Engineer: The target is a DUF6916 domain-containing protein from Pseudomonadota: MTTELTLDLFSPLVGQPFALDGAPEGPGLELVEATALPAQPAAPRHTPFSLVFRAADATGLAQGMARLHHARLGPVELFLVPVGQDAAGRYFQALFN

The starting antibody Fv, with heavy (HC) and light (LC) chains each numbered sequentially, is: VH: EVQLVESGGGLIQPGGSLRLSCAASGFTFSSRYMSWVRQAPGKGLEWVSVIRLNGETFYADSVKGRFTISRDNSKNTLYLQMNSLRAEDTAVYYCARMLVVFAMEVWGQGTTVTVSS VL: DIQLTQSPSFLSASVGDRVTITCRASQGIENLVAWYQQKPGKAPKLLIYATAILESGVPSRFSGSGSGTEFTLTISSLQPEDFATYYCLHTYSGRTFGLGTKVEIK

Folding the sequences together gives this model.
Amino acid sequence: MTTELTLDLFSPLVGQPFALDGAPEGPGLELVEATALPAQPAAPRHTPFSLVFRAADATGLAQGMARLHHARLGPVELFLVPVGQDAAGRYFQALFN
Amino acid sequence: EVQLVESGGGLIQPGGSLRLSCAASGFTFSSRYMSWVRQAPGKGLEWVSVIRLNGETFYADSVKGRFTISRDNSKNTLYLQMNSLRAEDTAVYYCARMLVVFAMEVWGQGTTVTVSS
Amino acid sequence: DIQLTQSPSFLSASVGDRVTITCRASQGIENLVAWYQQKPGKAPKLLIYATAILESGVPSRFSGSGSGTEFTLTISSLQPEDFATYYCLHTYSGRTFGLGTKVEIK
């Protein structure tokens, strides 16, 4: 009965803010990309995908597990890896293999 | 089966203009940052330009003011308008889908531009 | 601008050798390095990003490490198909590739 995290849950949320759980006044992240990855024929059934988030203020954010909250999805736990930065902020990727 | 196919390369005289196209398929084009990268004969890779989802564009100093990146999301096509071409613009031009702002994840096969008198 | 210096520029090795290529940045770029492979007449292929994350489909003999200003790409057991030119790229604020390392097989 538990909803599995899938690309279809995140694709409509591109452009929307996610909050760090337990720090609703703290820095947030905007979902900026949600993209399918090539399927792995030998792996268990799954639809792999990639999410990219942008933090305008990345203070206190590091590589590692983060618990995020979105109004429609509730809490989600994601392993975030820094993958770039520019004047708009620092970018983090979460992979679902 | 993500595909990027460049076209529009050719031989052009210095001072001329050329428009490159990149036809994209196999992914949601409108949701991805796109970039052009070039490689002069026998040389390394040089980033040229990127276009973001909000329409912001960025250029290498070597092409700023002469080249314009654009996209048509209804046609799944990326463009590079090249004006005031110089001999040093001679290169293979690659279209690339960005992983994020800076990493080029998927590349086309390239189209060759030769600028010669 | 952040400059990337690759070393060596050229490298000759035998099948089965462990090969290490170095990319040094002119200032700290944290873990924000990518590595590309390019074979003659072909488009570059992304191998590694964020220092150590293998792109999908890249053989596990490729690995990356480093931090700050010094980064390495390692091929644990060189194969005939690995003869290519390798480029680093920073993704920190970066628009500059390294100049490349050509790997030839003895």

Analyst: All structures and binding effects here are computed predictions, not experimental measurements.

Engineer: Step 1 is HC R52M with LC E30K/Y92N. What happens?

Analyst: Predicted binding is weaker, with no reliable pose. HC Arg52 and LC Glu30 originally form salt bridges with target Asp86 and Arg90, while LC Tyr92 rests against target Gln85. Removing one charge and reversing the other probably spoils that pairing.

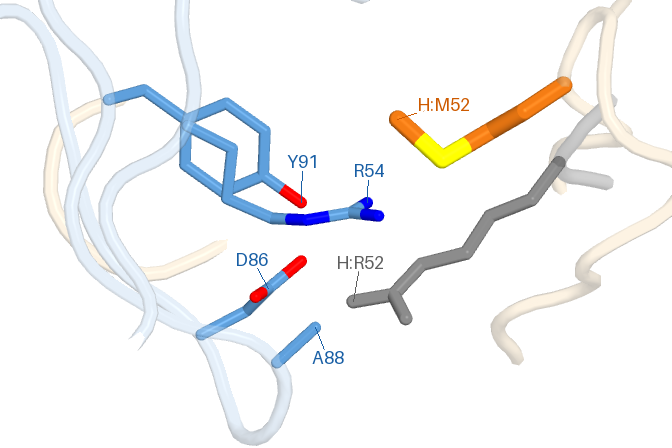
HC R52M near target Asp86 and Tyr91, with the old side chain gray, the new orange and target residues blue. Each close-up shows one of several predicted models, with close polar atoms joined by dashes; the text counts only contacts that most of the models share.

Engineer: What about HC R52L with LC L32R?

Analyst: It underperforms in silico and cannot be placed confidently. Leucine cannot keep the bridge to target Asp86, and arginine may be a poor match for the largely nonpolar target stretch of Pro82, Val83 and Gly84 that LC Leu32 covers.

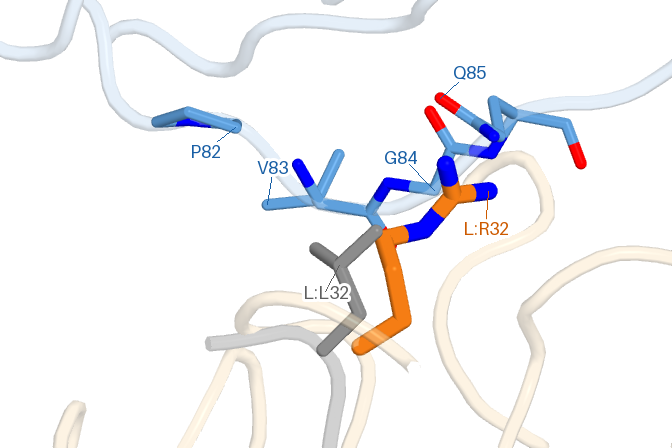
LC L32R, overlaid on the earlier pose, beside target Pro82 through Gln85.

Engineer: And HC S31N/L99I?

Analyst: The predicted effect is negative, leaving the pose uncertain. HC Ser31 has no stable contact and HC Leu99 only grazes target Glu33, Val52 and Gln93, so the contacts do not explain this.

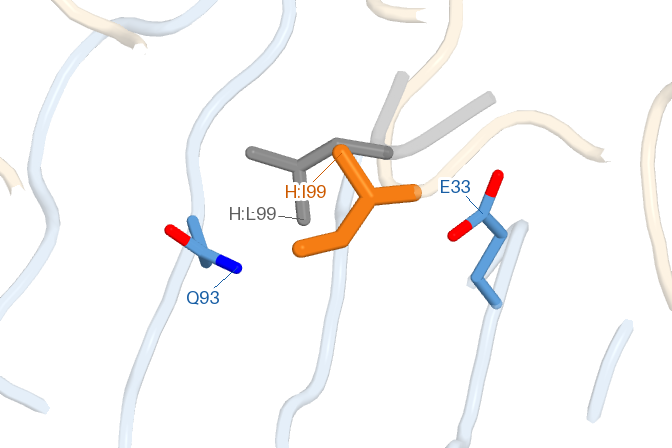
HC L99I beside target Glu33 and Gln93.

Engineer: Next is HC R32Q with LC N31W/S56N.

Analyst: That is predicted to impair binding, and no clear pose emerges. Glutamine cannot reproduce HC Arg32's salt bridge with target Glu33. LC Ser56's hydrogen bond to target Gln40 is also at risk, and tryptophan may crowd target Val81 and Pro82.

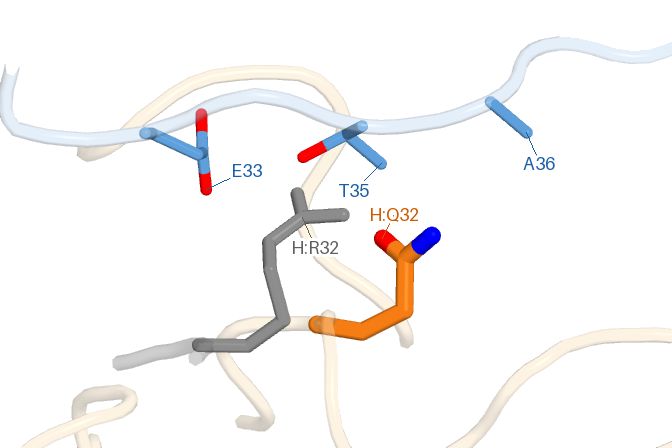
HC R32Q near target Glu33, Thr35 and Ala36.

Engineer: How does HC L53K/L99Y with LC Y92D fare?

Analyst: It outperforms the start in silico and becomes the incumbent. HC Lys53 hydrogen-bonds to target Val32's backbone, which leucine's side chain cannot do, and HC Val100's backbone gains a bond to target Glu33. HC Tyr99 makes only glancing contact. The gains may outweigh losing LC Tyr92's packing on target Gln85 and LC Glu30's salt bridge, though no mutation is isolated.

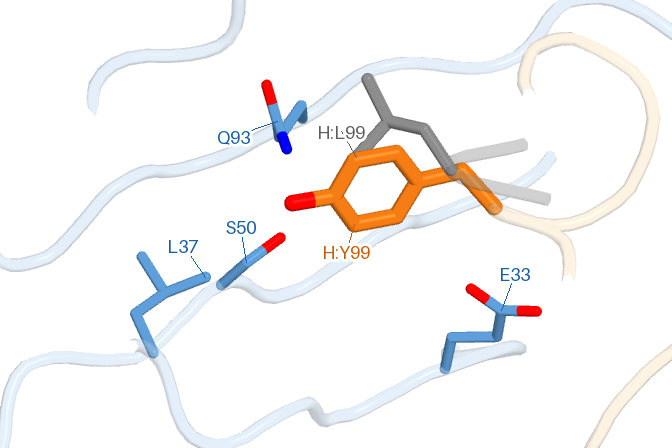
HC L99Y among target Glu33, Leu37, Ser50 and Gln93.

Engineer: On that incumbent, what does HC R32Y/F102L do?

Analyst: Predicted binding is much weaker, without a dependable pose. Tyrosine lacks the charge that pairs HC Arg32 with target Glu33, and leucine offers less surface than HC Phe102 to target Val52 and Val83. Either could matter.

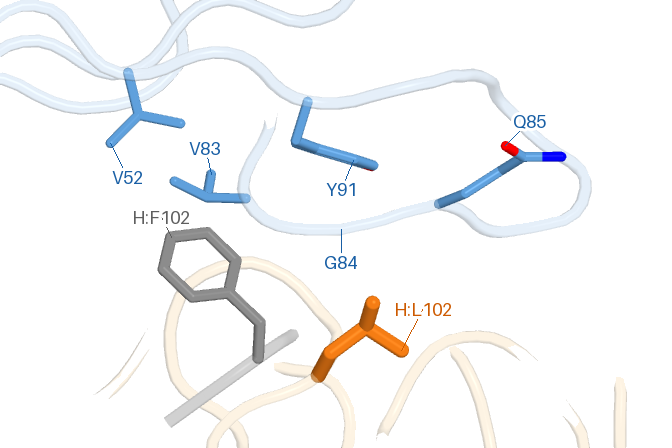
HC F102L near target Val52, Val83 and Tyr91.

Engineer: Step 7 is HC S31D/R97K/V101H.

Analyst: It is predicted to be very harmful, and the pose is unresolved. Aspartate may repel nearby target Glu33, while histidine may fit poorly where HC Val101 meets target Asp86 and Tyr91. HC Arg97 only skims target Thr35.

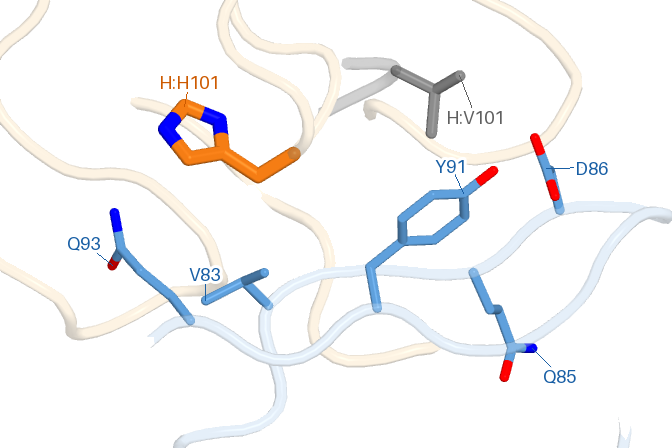
HC V101H, overlaid on the earlier pose, near target Asp86 and Tyr91.

Engineer: What about HC S31K/Y33F?

Analyst: It underperforms in silico, with no trustworthy placement. Both original residues merely brush target Glu33, and HC Tyr33 also target Arg54, so the contacts offer no clear cause.

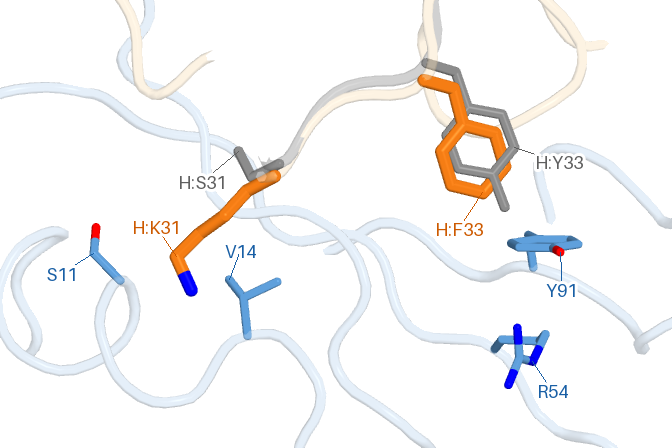
HC S31K/Y33F with target Ser11, Val14, Arg54 and Tyr91.

Engineer: And HC R32K/Y99Q/F102W?

Analyst: The predicted effect is strongly negative, and no convincing pose remains. Lysine keeps the charge but may miss HC Arg32's bonds to target Glu33 and Thr35, and tryptophan may be too bulky against target Val52 and Val83. HC Tyr99's ring goes too, so blame cannot be assigned.

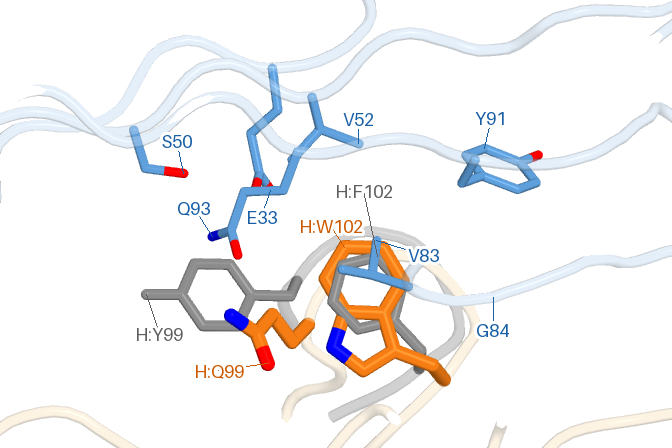
HC Y99Q/F102W near target Ser50, Val52, Val83 and Gln93.

Engineer: Step 10 pairs HC R52H with LC T51A.

Analyst: Predicted binding is much stronger, making this the incumbent. HC His52 gives up the salt bridge and only grazes target Asp86 and Tyr91; LC position 51 has no stable contact either way. The pose shifts: HC Tyr99 now lies against target Leu37 and Ser50 and hydrogen-bonds to Gln93, while HC Arg32 loses its bonds to target Glu33 and Thr35. Seating the tyrosine plausibly repays those losses, but either mutation could cause the shift.

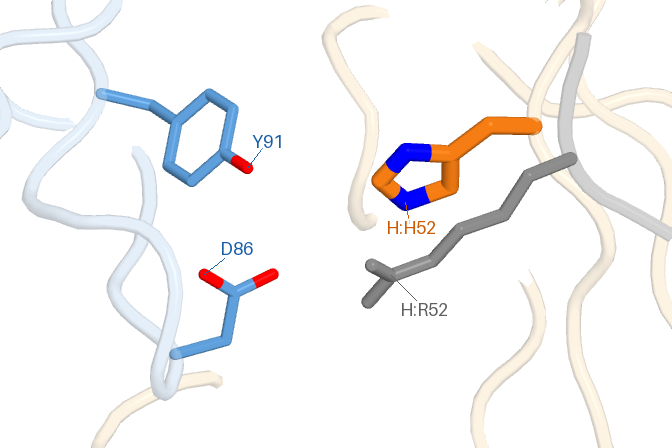
HC R52H beside target Asp86 and Tyr91.

Engineer: What comes of HC N54D with LC L32F?

Analyst: It is predicted to be harmful. LC Phe32 keeps leucine's contacts with target Pro82 through Gly84 and adds Gln85 and Arg90, while HC position 54 makes no lasting contact before or after. The contacts leave the decline unexplained.

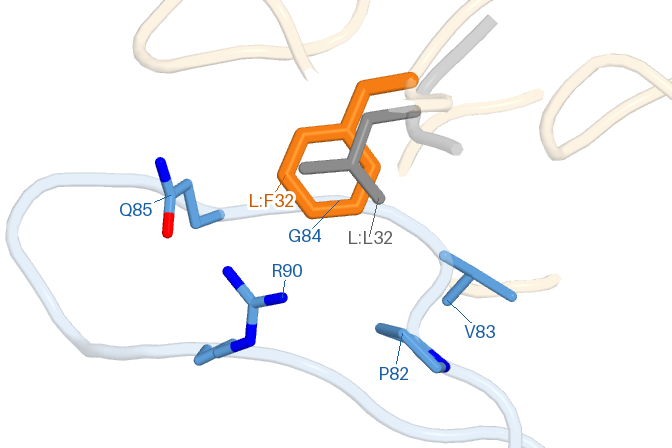
LC L32F against target Pro82 through Gln85 and Arg90.

Engineer: And HC F102K with LC E30Q?

Analyst: It underperforms badly in silico and has no reliable pose. HC Phe102 covers target Val83 through Asp86 and Tyr91, so lysine probably puts a charge where a ring fits. Glutamine also removes LC Glu30's salt bridge with target Arg90, which the incumbent has regained.

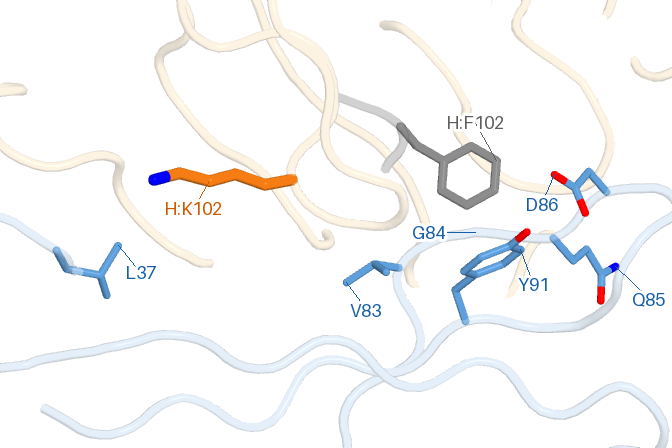
HC F102K, overlaid on the earlier pose, near target Val83 through Asp86 and Tyr91.

Engineer: Step 13 combines HC A103Q with LC L32F.

Analyst: This is predicted to improve binding, and both mutations carry forward. LC Phe32 again extends its packing to target Gln85 and Arg90, while HC Gln103, like alanine, has no stable contact. Since the same ring appears in step 11, the accompanying HC mutation appears to decide the difference.

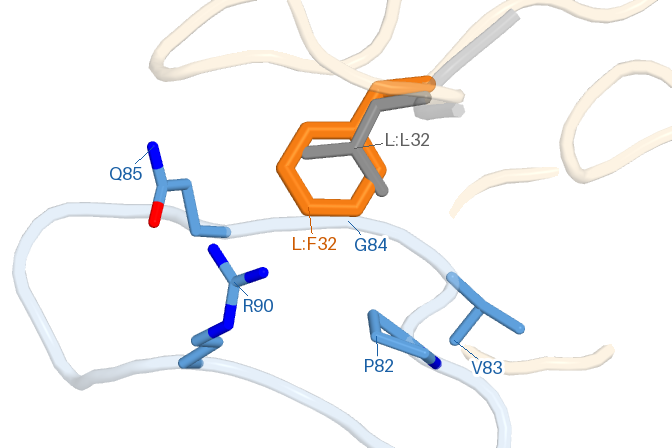
LC L32F beside target Pro82 through Gln85 and Arg90.

Engineer: What does HC Y99R with LC E30N do?

Analyst: Predicted binding is far weaker. HC Arg99 loses tyrosine's packing on target Leu37 and Ser50 and its hydrogen bond to Gln93. Neutral LC Asn30 hardly reaches target Arg90. Both losses plausibly contribute.

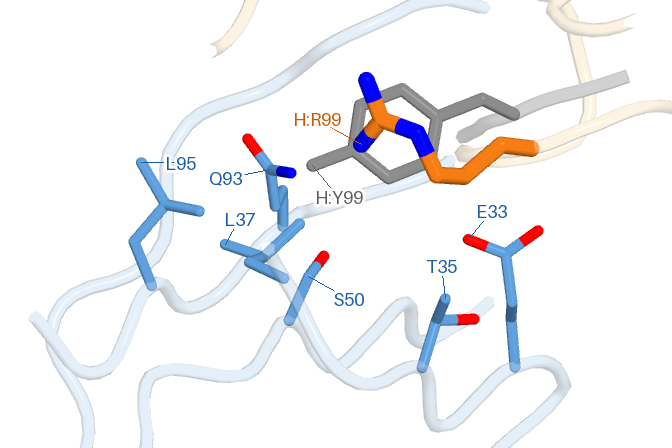
HC Y99R among target Glu33, Leu37, Ser50 and Gln93.

Engineer: How about HC F102T with LC S93Q?

Analyst: It is predicted to impair binding severely. The smaller HC Thr102 retains target Val83 and Gly84 but loses Gln85 and Tyr91. LC Gln93 touches target Gln85 without serine's backbone hydrogen bond. HC Tyr99's packing also goes, suggesting a wider disturbance.

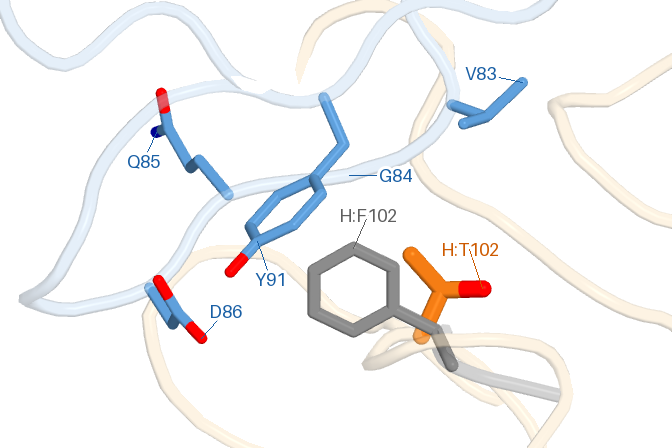
HC F102T near target Val83 through Asp86 and Tyr91.

Engineer: Next is HC Y99F with LC Y49D/T91G.

Analyst: The predicted effect is strongly negative, with the pose undetermined. Both tyrosines hydrogen-bond to target Gln93 in the incumbent, and these mutations remove both hydroxyls, plus LC Tyr49's ring against target Val83. Glycine may also loosen LC Thr91's hold on the target backbone at Val83 and Gln85.

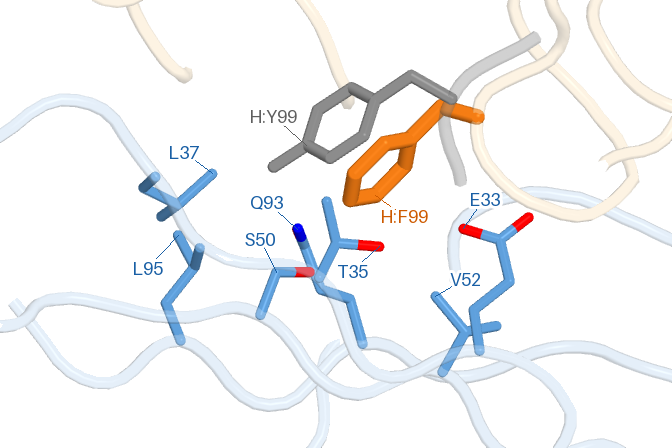
HC Y99F, overlaid on the earlier pose, near target Leu37, Ser50 and Gln93.

Engineer: And HC Y99Q/V101K with LC F32Y?

Analyst: It underperforms in silico. HC Gln99 trades tyrosine's contacts for target Val52, and HC Lys101 meets target Asp86 but loses the backbone bond to Glu33 and packing on Tyr91. LC Tyr32 hydrogen-bonds to target Arg90 but leaves Pro82. HC Arg32's salt bridge returns, apparently without compensating.

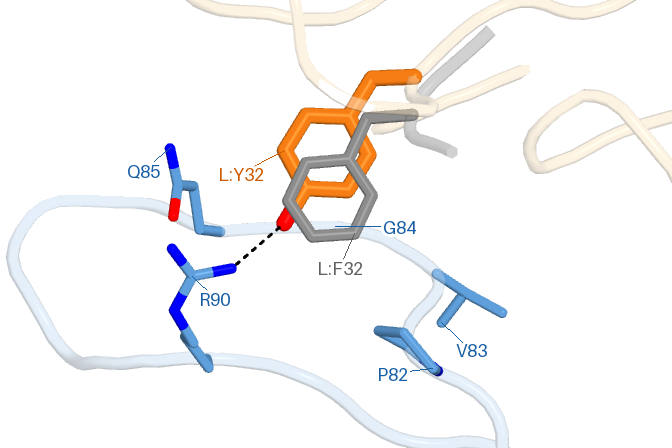
LC F32Y beside target Pro82 through Gln85 and Arg90.

Engineer: What about HC F58Y/M98V with LC S93G?

Analyst: It is predicted to be helpful and becomes the incumbent. Neither HC position has a stable target contact, and LC Gly93 keeps serine's backbone bond with target Gln85, which needs no side chain. These contacts do not account for the gain.

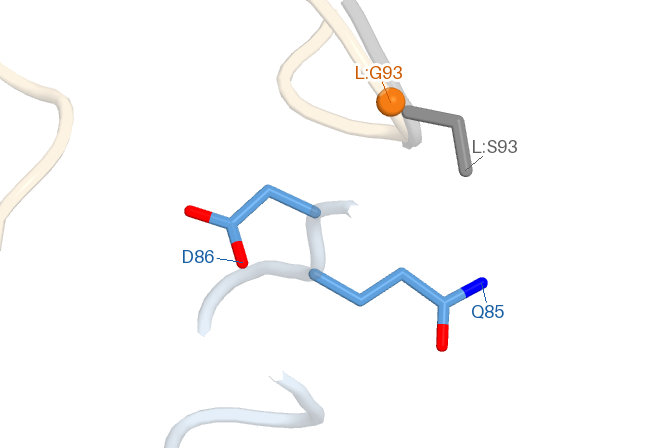
LC S93G beside target Gln85 and Asp86.

Engineer: Which design is best overall?

Analyst: This incumbent, with predicted binding far stronger than the start and a confidently modelled interface. It carries HC R52H/L53K/F58Y/M98V/L99Y/A103Q and LC L32F/T51A/Y92D/S93G: VH: EVQLVESGGGLIQPGGSLRLSCAASGFTFSSRYMSWVRQAPGKGLEWVSVIHKNGETYYADSVKGRFTISRDNSKNTLYLQMNSLRAEDTAVYYCARVYVVFQMEVWGQGTTVTVSS VL: DIQLTQSPSFLSASVGDRVTITCRASQGIENFVAWYQQKPGKAPKLLIYAAAILESGVPSRFSGSGSGTEFTLTISSLQPEDFATYYCLHTDGGRTFGLGTKVEIK

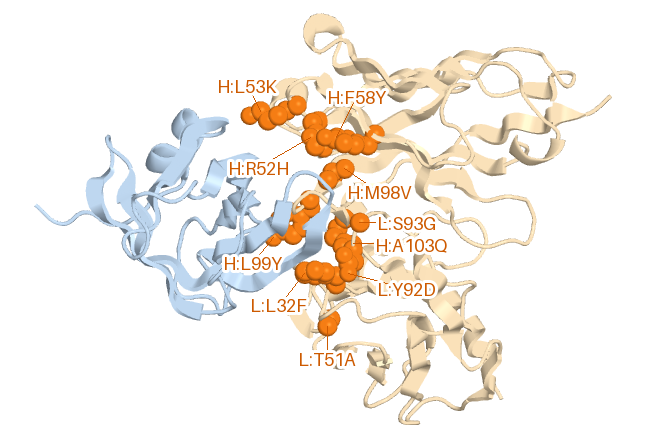
The final complex, with the target pale blue, the binder pale orange and side chains differing from the start as orange spheres.

Engineer: What does this target want from a binder?

Analyst: The predictions favor aromatic and nonpolar side chains across its strands, secured by hydrogen bonds. That means phenylalanine at HC 102 over target Val83 through Gln85 and Tyr91, tyrosines at HC 99 and LC 49 bonding to target Gln93, and leucine or phenylalanine at LC 32 along target Pro82 through Gly84. HC Val100 and Val101 cover target Val52 and offer backbone bonds to Glu33, while LC Thr91 and a small LC 93 pair with target Gln85's backbone.

They also favor keeping LC Glu30 opposite target Arg90, whereas the HC salt bridges appear dispensable once HC Tyr99 is seated. They disfavor positive charge at HC 99, 101 or 102 or LC 32, and resizing HC Phe102. Because every step combines mutations, these single-position preferences remain inferences.